The target was a DUF1934 domain-containing protein, possibly a single domain of it, and the binder was a nanobody (VHH). The site lay mostly on β-strands, where hydrophobic side chains sat among charged ones.

Target sequence: MAIRYVDSNTIMDFGEKIRFKSKVEPVCGVDIPFSIISADYELIFVDTDAETETVEDQGNCNINEHTLDALIEPQKTGIYCLRFIYKIADETWVDNYKIKVKG

Starting nanobody: AVQLQASGGGFVQPGGSLRLSCAASGFTSSFPMDGWFRQAPGKEREFVSSIYGQGGYTNYADSVKGRFTISRDNSKNTVYLQMNSLRAEDTATYYCAKAGLFAKSEDEYRWGQGTQVTVSS

A model of the two together, with the target as the first chain:
Amino acid sequence: MAIRYVDSNTIMDFGEKIRFKSKVEPVCGVDIPFSIISADYELIFVDTDAETETVEDQGNCNINEHTLDALIEPQKTGIYCLRFIYKIADETWVDNYKIKVKG
Amino acid sequence: AVQLQASGGGFVQPGGSLRLSCAASGFTSSFPMDGWFRQAPGKEREFVSSIYGQGGYTNYADSVKGRFTISRDNSKNTVYLQMNSLRAEDTATYYCAKAGLFAKSEDEYRWGQGTQVTVSS
């Protein structure tokens, strides 16, 4: 079963402080137990006009079994990427979620 | 525009070491993923290593695990690949790449010029 990520169409209003969650699911076809050893997040402001991607905030995620979360408060309006970086065994996985912050 | 400069390749005997560098120029923004790839003559390009975030998160191809170490100096916007215990099979052109956050395939990555690594057996 493929992992269903939070939709890249997430919208929030400027000034909000929201805890985002992502559930990490195993690959379909094999029911093998796994543990998330560590997880960090990055909140990245994407400026397509300037062709820049700037890390605005980062830190450790809360991990509750297979759910990762990060509390974010974007400082600008526009397009952000909320990125989860996590380890399972000796592998690093990365999930990216687009967030539109409306003024 | 962003340009990537890979360097540090050369000729080395088996068991030797080389350190590759990939410096970005043209802007100071950090990218979320940096990676090394290689292509031997007559073969397809293959993944070697990648590094994410603040440097605690890395991946390695099985063929190089334990021998190669990827690292990043964010203050210099430079990514390194320390290659130890080199083997003839490591002979290839090595490319560095940076992926934007929403790149879906290697075609959307920003690629550096390759640097040749030759391991004489």

All structures and outcomes described here were computed predictions, and none was measured in an experiment. Residues are numbered sequentially along each chain, without an antibody numbering scheme.

At the start, the nanobody's CDR2 lay against target Ile85, Thr92 and their neighbours, CDR3 covered the area around target Cys81, and the CDR1 backbone hydrogen-bonded to target Arg83. Each candidate made one change to the template, meaning the best design up to that point, and was compared with it.

Gly56Tyr, in CDR2, ranked far worse than the starting design. The glycine had only grazed target Lys87, and with tyrosine the nanobody could not be placed reliably. The loop may have needed glycine's small size or backbone freedom.

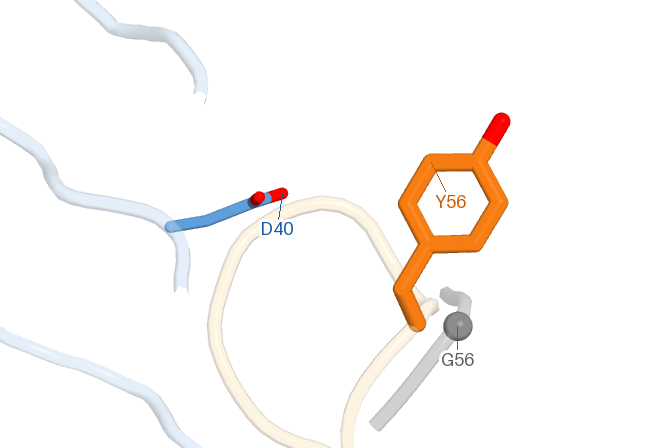
Gly56Tyr laid onto the template's pose near target Asp40, with the old residue in gray, the new one in orange and the target in blue. In every panel, a dashed line is a polar contact in that particular model; only those that persist from model to model count as bonds in the text.

With Phe102Met, in CDR3, computed binding went down sharply. The phenylalanine had rested against target Cys81 and Lys98, whereas methionine gave no dependable pose. A flexible chain was perhaps a poor substitute for a flat ring on that surface.

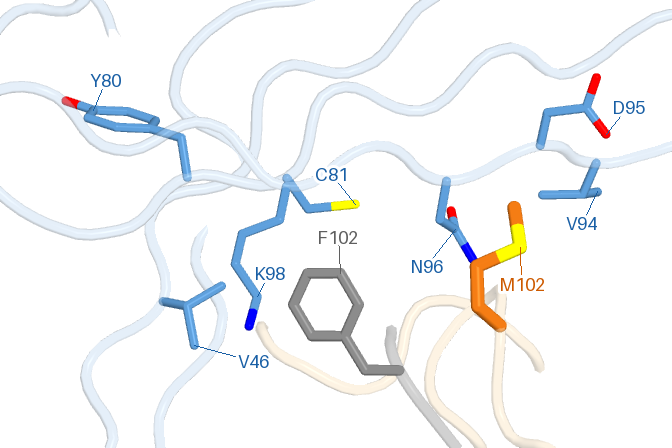
Phe102Met overlaid on the template's pose, with target Val46, Cys81, Asn96 and Lys98.

Phe102Arg was also far inferior by the score. The ring that met target Cys81 and Lys98 was gone, and the complex became uncertain. Besides losing aromatic packing, this change would presumably have put a positive charge beside the lysine.

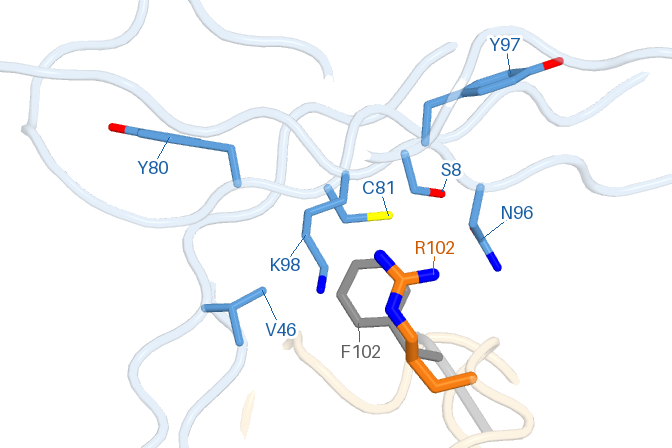
Phe102Arg set on the template's pose among target Tyr80, Cys81, Asn96 and Lys98.

Phe31Tyr, in CDR1, ranked worse. The phenylalanine had made no consistent contact with the target, and the candidate had no trustworthy pose, so the contacts did not explain the cost of the added hydroxyl.

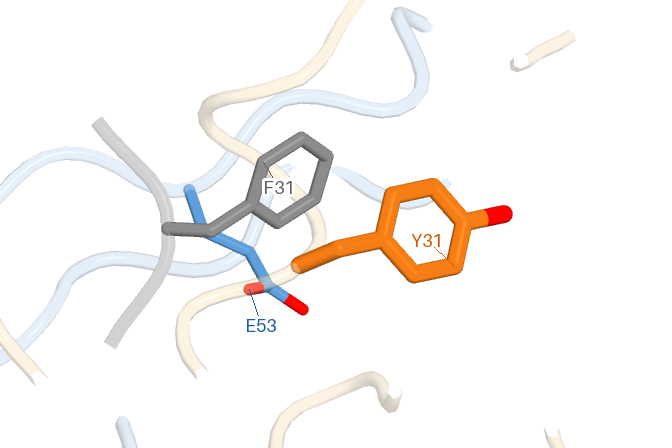
Phe31Tyr beside target Glu53.

Ser29Arg, also in CDR1, lowered computed binding by a large margin. The serine had just brushed target Glu53 and Thr54. Although the nearby acidic residues might seem to invite arginine, no convincing arrangement emerged, possibly because the long side chain did not fit there.

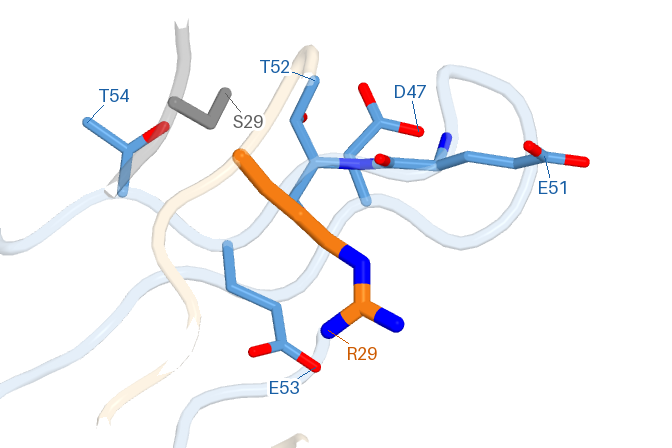
Ser29Arg laid onto the template's pose near target Asp47, Glu51, Glu53 and Thr54.

Phe102Trp was superior by the score and became the template. Tryptophan kept the packing against target Cys81 and Lys98, and in CDR2 the binder's Tyr57 gained packing on target Ser38. The broader indole probably covered the cysteine and the aliphatic part of the lysine more fully.

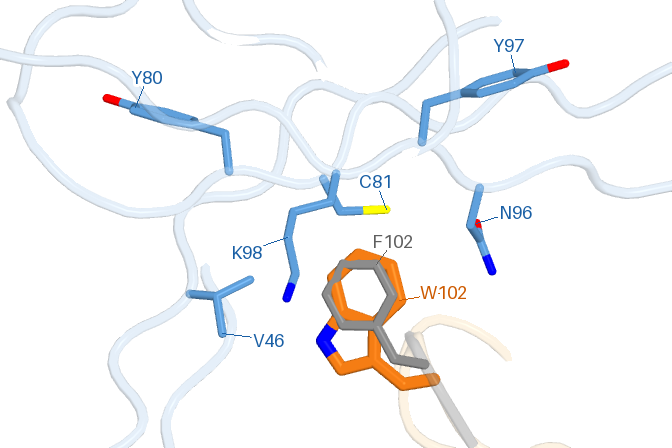
Phe102Trp with target Val46, Cys81, Asn96 and Lys98.

Pro32Leu, in CDR1, ranked far worse than this new template. Proline had leaned on target Arg83, while the leucine candidate's position was unresolved. Leucine may have given up proline's fit and rigidity without offering an interaction in return.

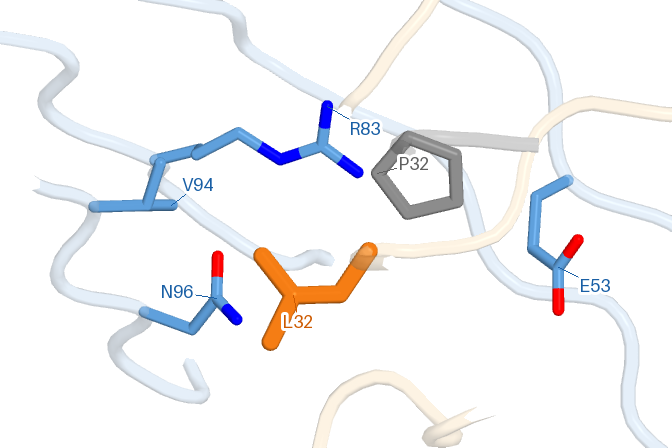
Pro32Leu near target Glu53, Arg83, Val94 and Asn96.

Tyr57His, in CDR2, sent computed binding far down. Tyrosine had hydrogen-bonded to target Ser38 and Asp40 and to the backbone of Ala39 and Asp40, while also lying against Ile85, Tyr86, Lys87 and Thr92. Histidine yielded no reliable complex, and its shorter side chain probably could not span both sets of partners.

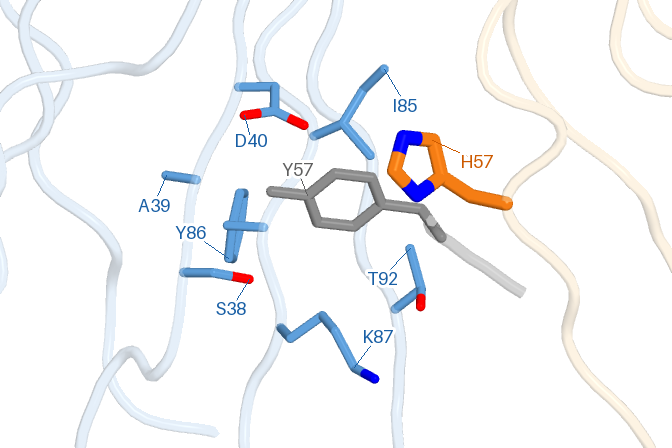
Tyr57His among target Ser38, Ala39, Asp40, Ile85 and Lys87.

Met33Thr, in CDR1, ranked better and was carried forward. Methionine had scarcely reached target Arg83, whereas threonine formed a hydrogen bond with it. A short polar side chain seemed to suit the arginine well enough to outweigh the loss of packing between binder Ser29 and target Glu53.

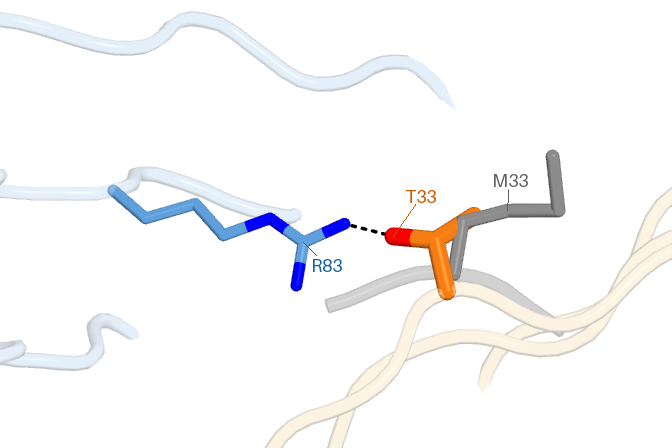
Met33Thr next to target Arg83.

Leu101Trp, in CDR3, was far inferior by the score. Leucine had nestled against target Ile44, Glu53 and Cys81, with its backbone hydrogen-bonded to Asn96. The tryptophan candidate had no well-defined placement, which suggested too little room for an indole.

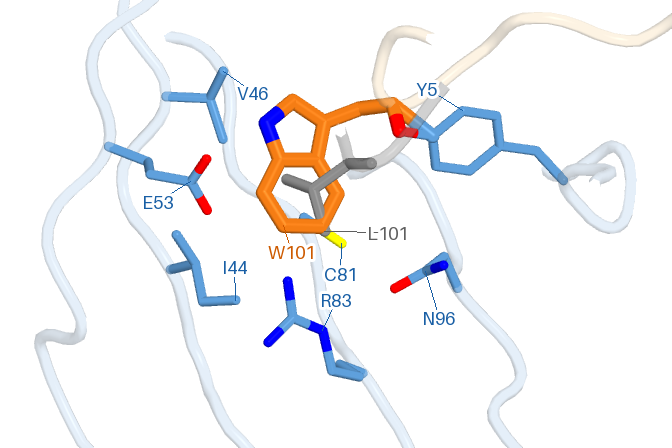
Leu101Trp with target Ile44, Glu53, Cys81 and Asn96.

With Trp102Leu, computed binding fell steeply. Tryptophan's packing on target Cys81 and Lys98 gave way to an uncertain pose. Taken with the methionine result, this implied that the position needed an aromatic face and that hydrophobicity alone was insufficient.

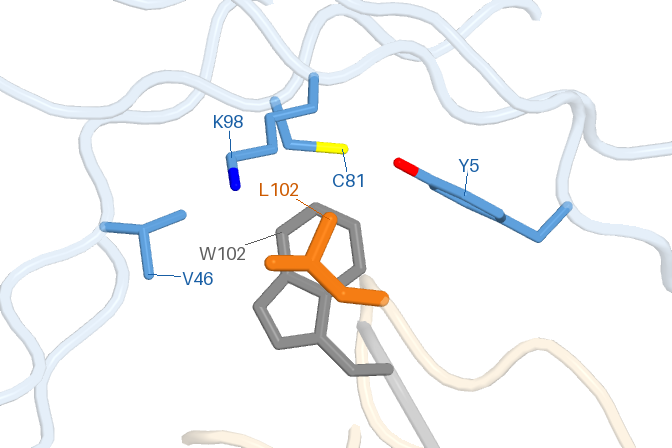
Trp102Leu near target Tyr5, Val46, Cys81 and Lys98.

Gly53Tyr, in CDR2, ranked far worse. Glycine had made only glancing contact with target Glu42 and Ile85, and tyrosine left the binding mode undetermined. Such light contact did not necessarily mean there was a cavity to fill.

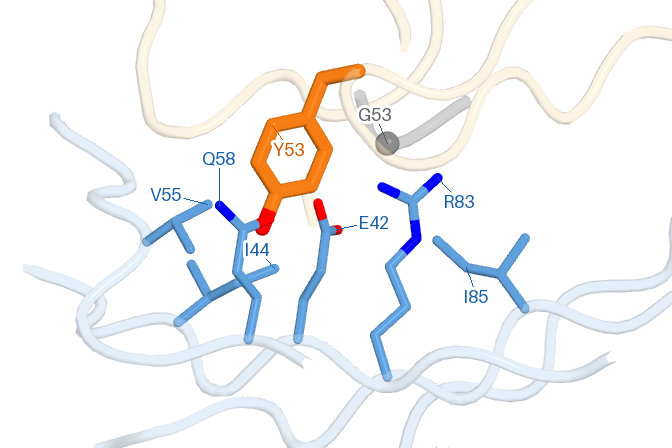
Gly53Tyr overlaid on the template's pose, with target Glu42, Ile44, Arg83 and Ile85.

With Leu101Val, computed binding went up, and this candidate became the template. Valine lost leucine's contact with target Ile44 but kept the packing on Glu53 and Cys81 and the backbone hydrogen bond to Asn96. Its backbone also gained a hydrogen bond to Glu53, perhaps because the smaller side chain let the loop settle closer.

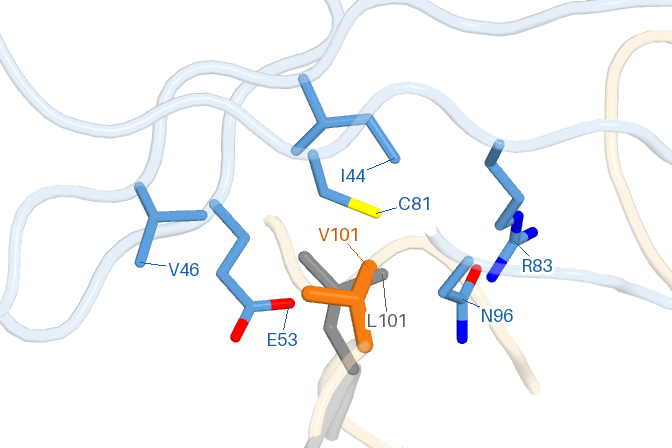
Leu101Val among target Ile44, Glu53, Cys81 and Asn96.

Tyr57Val was far inferior by the score. Tyrosine had bridged the target's Ser38 to Asp40 stretch and the surface around Ile85 and Thr92, and no credible pose was found with valine. Having neither ring nor hydroxyl, valine was unlikely to replace the packing or the hydrogen bonds.

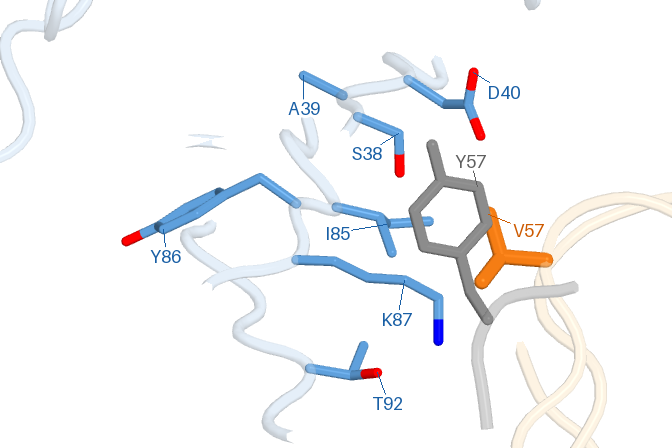
Tyr57Val with target Ser38, Asp40, Ile85, Lys87 and Thr92.

Val101Tyr ranked far worse. Valine had fitted against target Glu53 and Cys81, but the tyrosine candidate could not be positioned with confidence. As with tryptophan, a large ring may have pushed the backbone away from its partners, target Glu53 and Asn96.

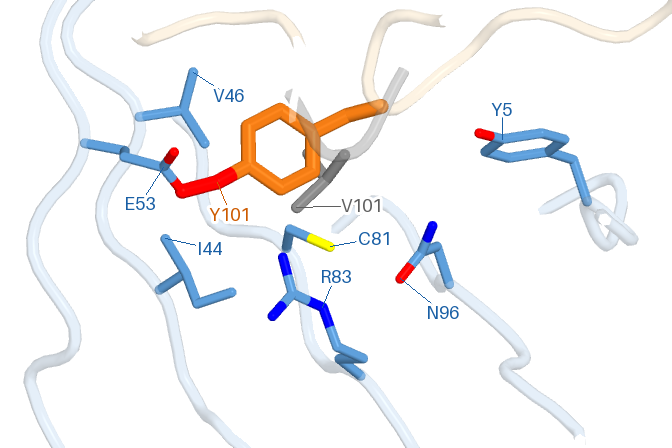
Val101Tyr near target Ile44, Glu53, Cys81 and Asn96.

Gly53Trp brought a large drop in computed binding. Glycine had skimmed target Glu42, Arg83 and Ile85, and tryptophan left the complex ill-defined. Both aromatic changes here pointed to tight space or a loop shape that depended on glycine.

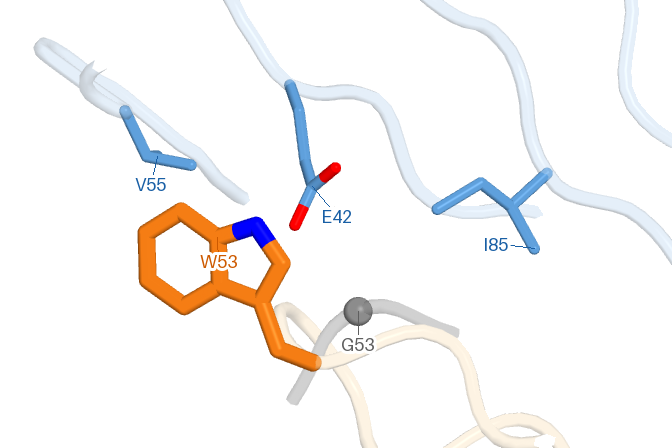
Gly53Trp set on the template's pose beside target Glu42, Val55 and Ile85.

Pro32Arg ranked about level with the template, which kept its proline. Proline had by then packed against target Ile44, Glu53 and Arg83. Arginine retained the backbone hydrogen bond to Arg83, packed instead on Glu42 and Val55, and formed a salt bridge with Glu42. These new contacts plausibly repaid the lost ones in a way leucine could not.

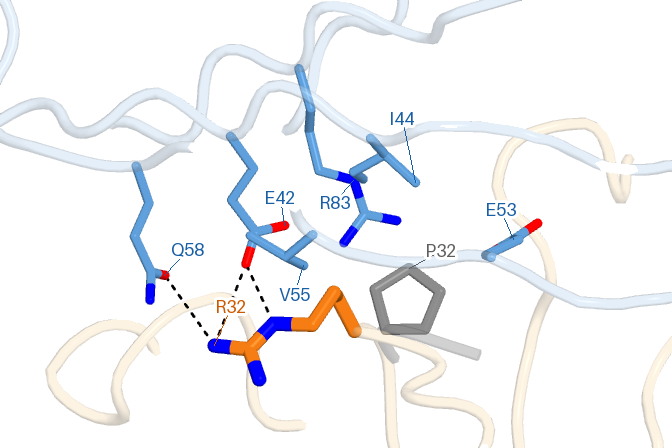
Pro32Arg with target Glu42, Ile44, Glu53, Val55 and Arg83.

Gly100His, in CDR3, was far inferior by the score. Glycine had lain at the edge of contact with target Glu53, and histidine gave no secure placement. A side chain here may have crowded the target or distorted the loop bearing Val101 and Trp102.

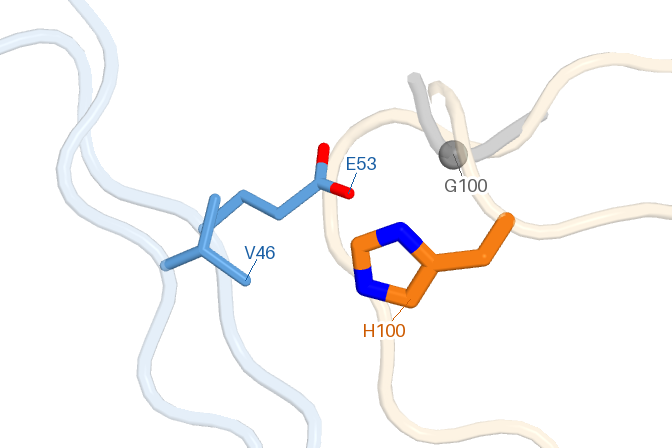
Gly100His near target Val46 and Glu53.

The best design overall combined Met33Thr, Leu101Val and Phe102Trp. It ranked far better than the start, and its interface was predicted with moderate confidence.

Final nanobody: AVQLQASGGGFVQPGGSLRLSCAASGFTSSFPTDGWFRQAPGKEREFVSSIYGQGGYTNYADSVKGRFTISRDNSKNTVYLQMNSLRAEDTATYYCAKAGVWAKSEDEYRWGQGTQVTVSS

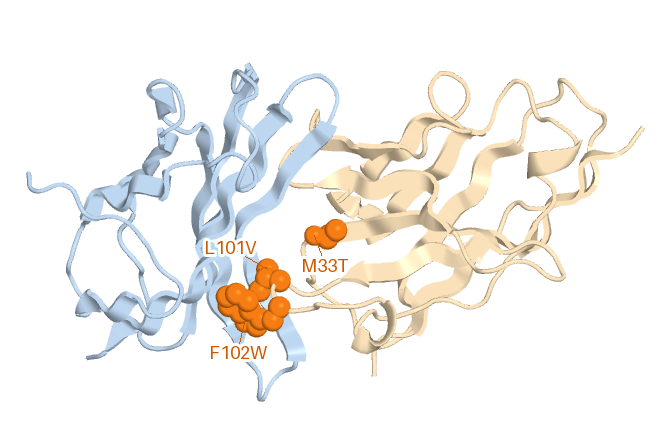
The final complex, with the target in pale blue, the nanobody in pale orange and the changed side chains Thr33, Val101 and Trp102 as orange spheres.

For this target, the predictions favored a compact hydrophobic residue followed by a broad aromatic one in CDR3. Binder Val101 sat against target Glu53 and Cys81, and Trp102 against Cys81, Asn96 and Lys98. In CDR2 they favored tyrosine at 57, which joined hydrogen bonding around target Asp40 to packing around Ile85. In CDR1 they preferred a short polar threonine at 33 for target Arg83, while position 32 accepted either proline or an arginine that reached target Glu42.

Supporting contacts, untested by any change, came from binder Tyr52 on target Ile85, Thr92 and Val94, and from binder Thr58 and Asn59 at target Thr92. Binder Lys65 and Arg110 formed salt bridges with target Asp90 and Glu51, respectively. The predictions disfavored rings in place of the binder's glycines at 53, 56 and 100, large aromatics at 101, non-aromatic residues at 102 and shorter side chains at 57, along with arginine at 29, tyrosine at 31 and leucine at 32.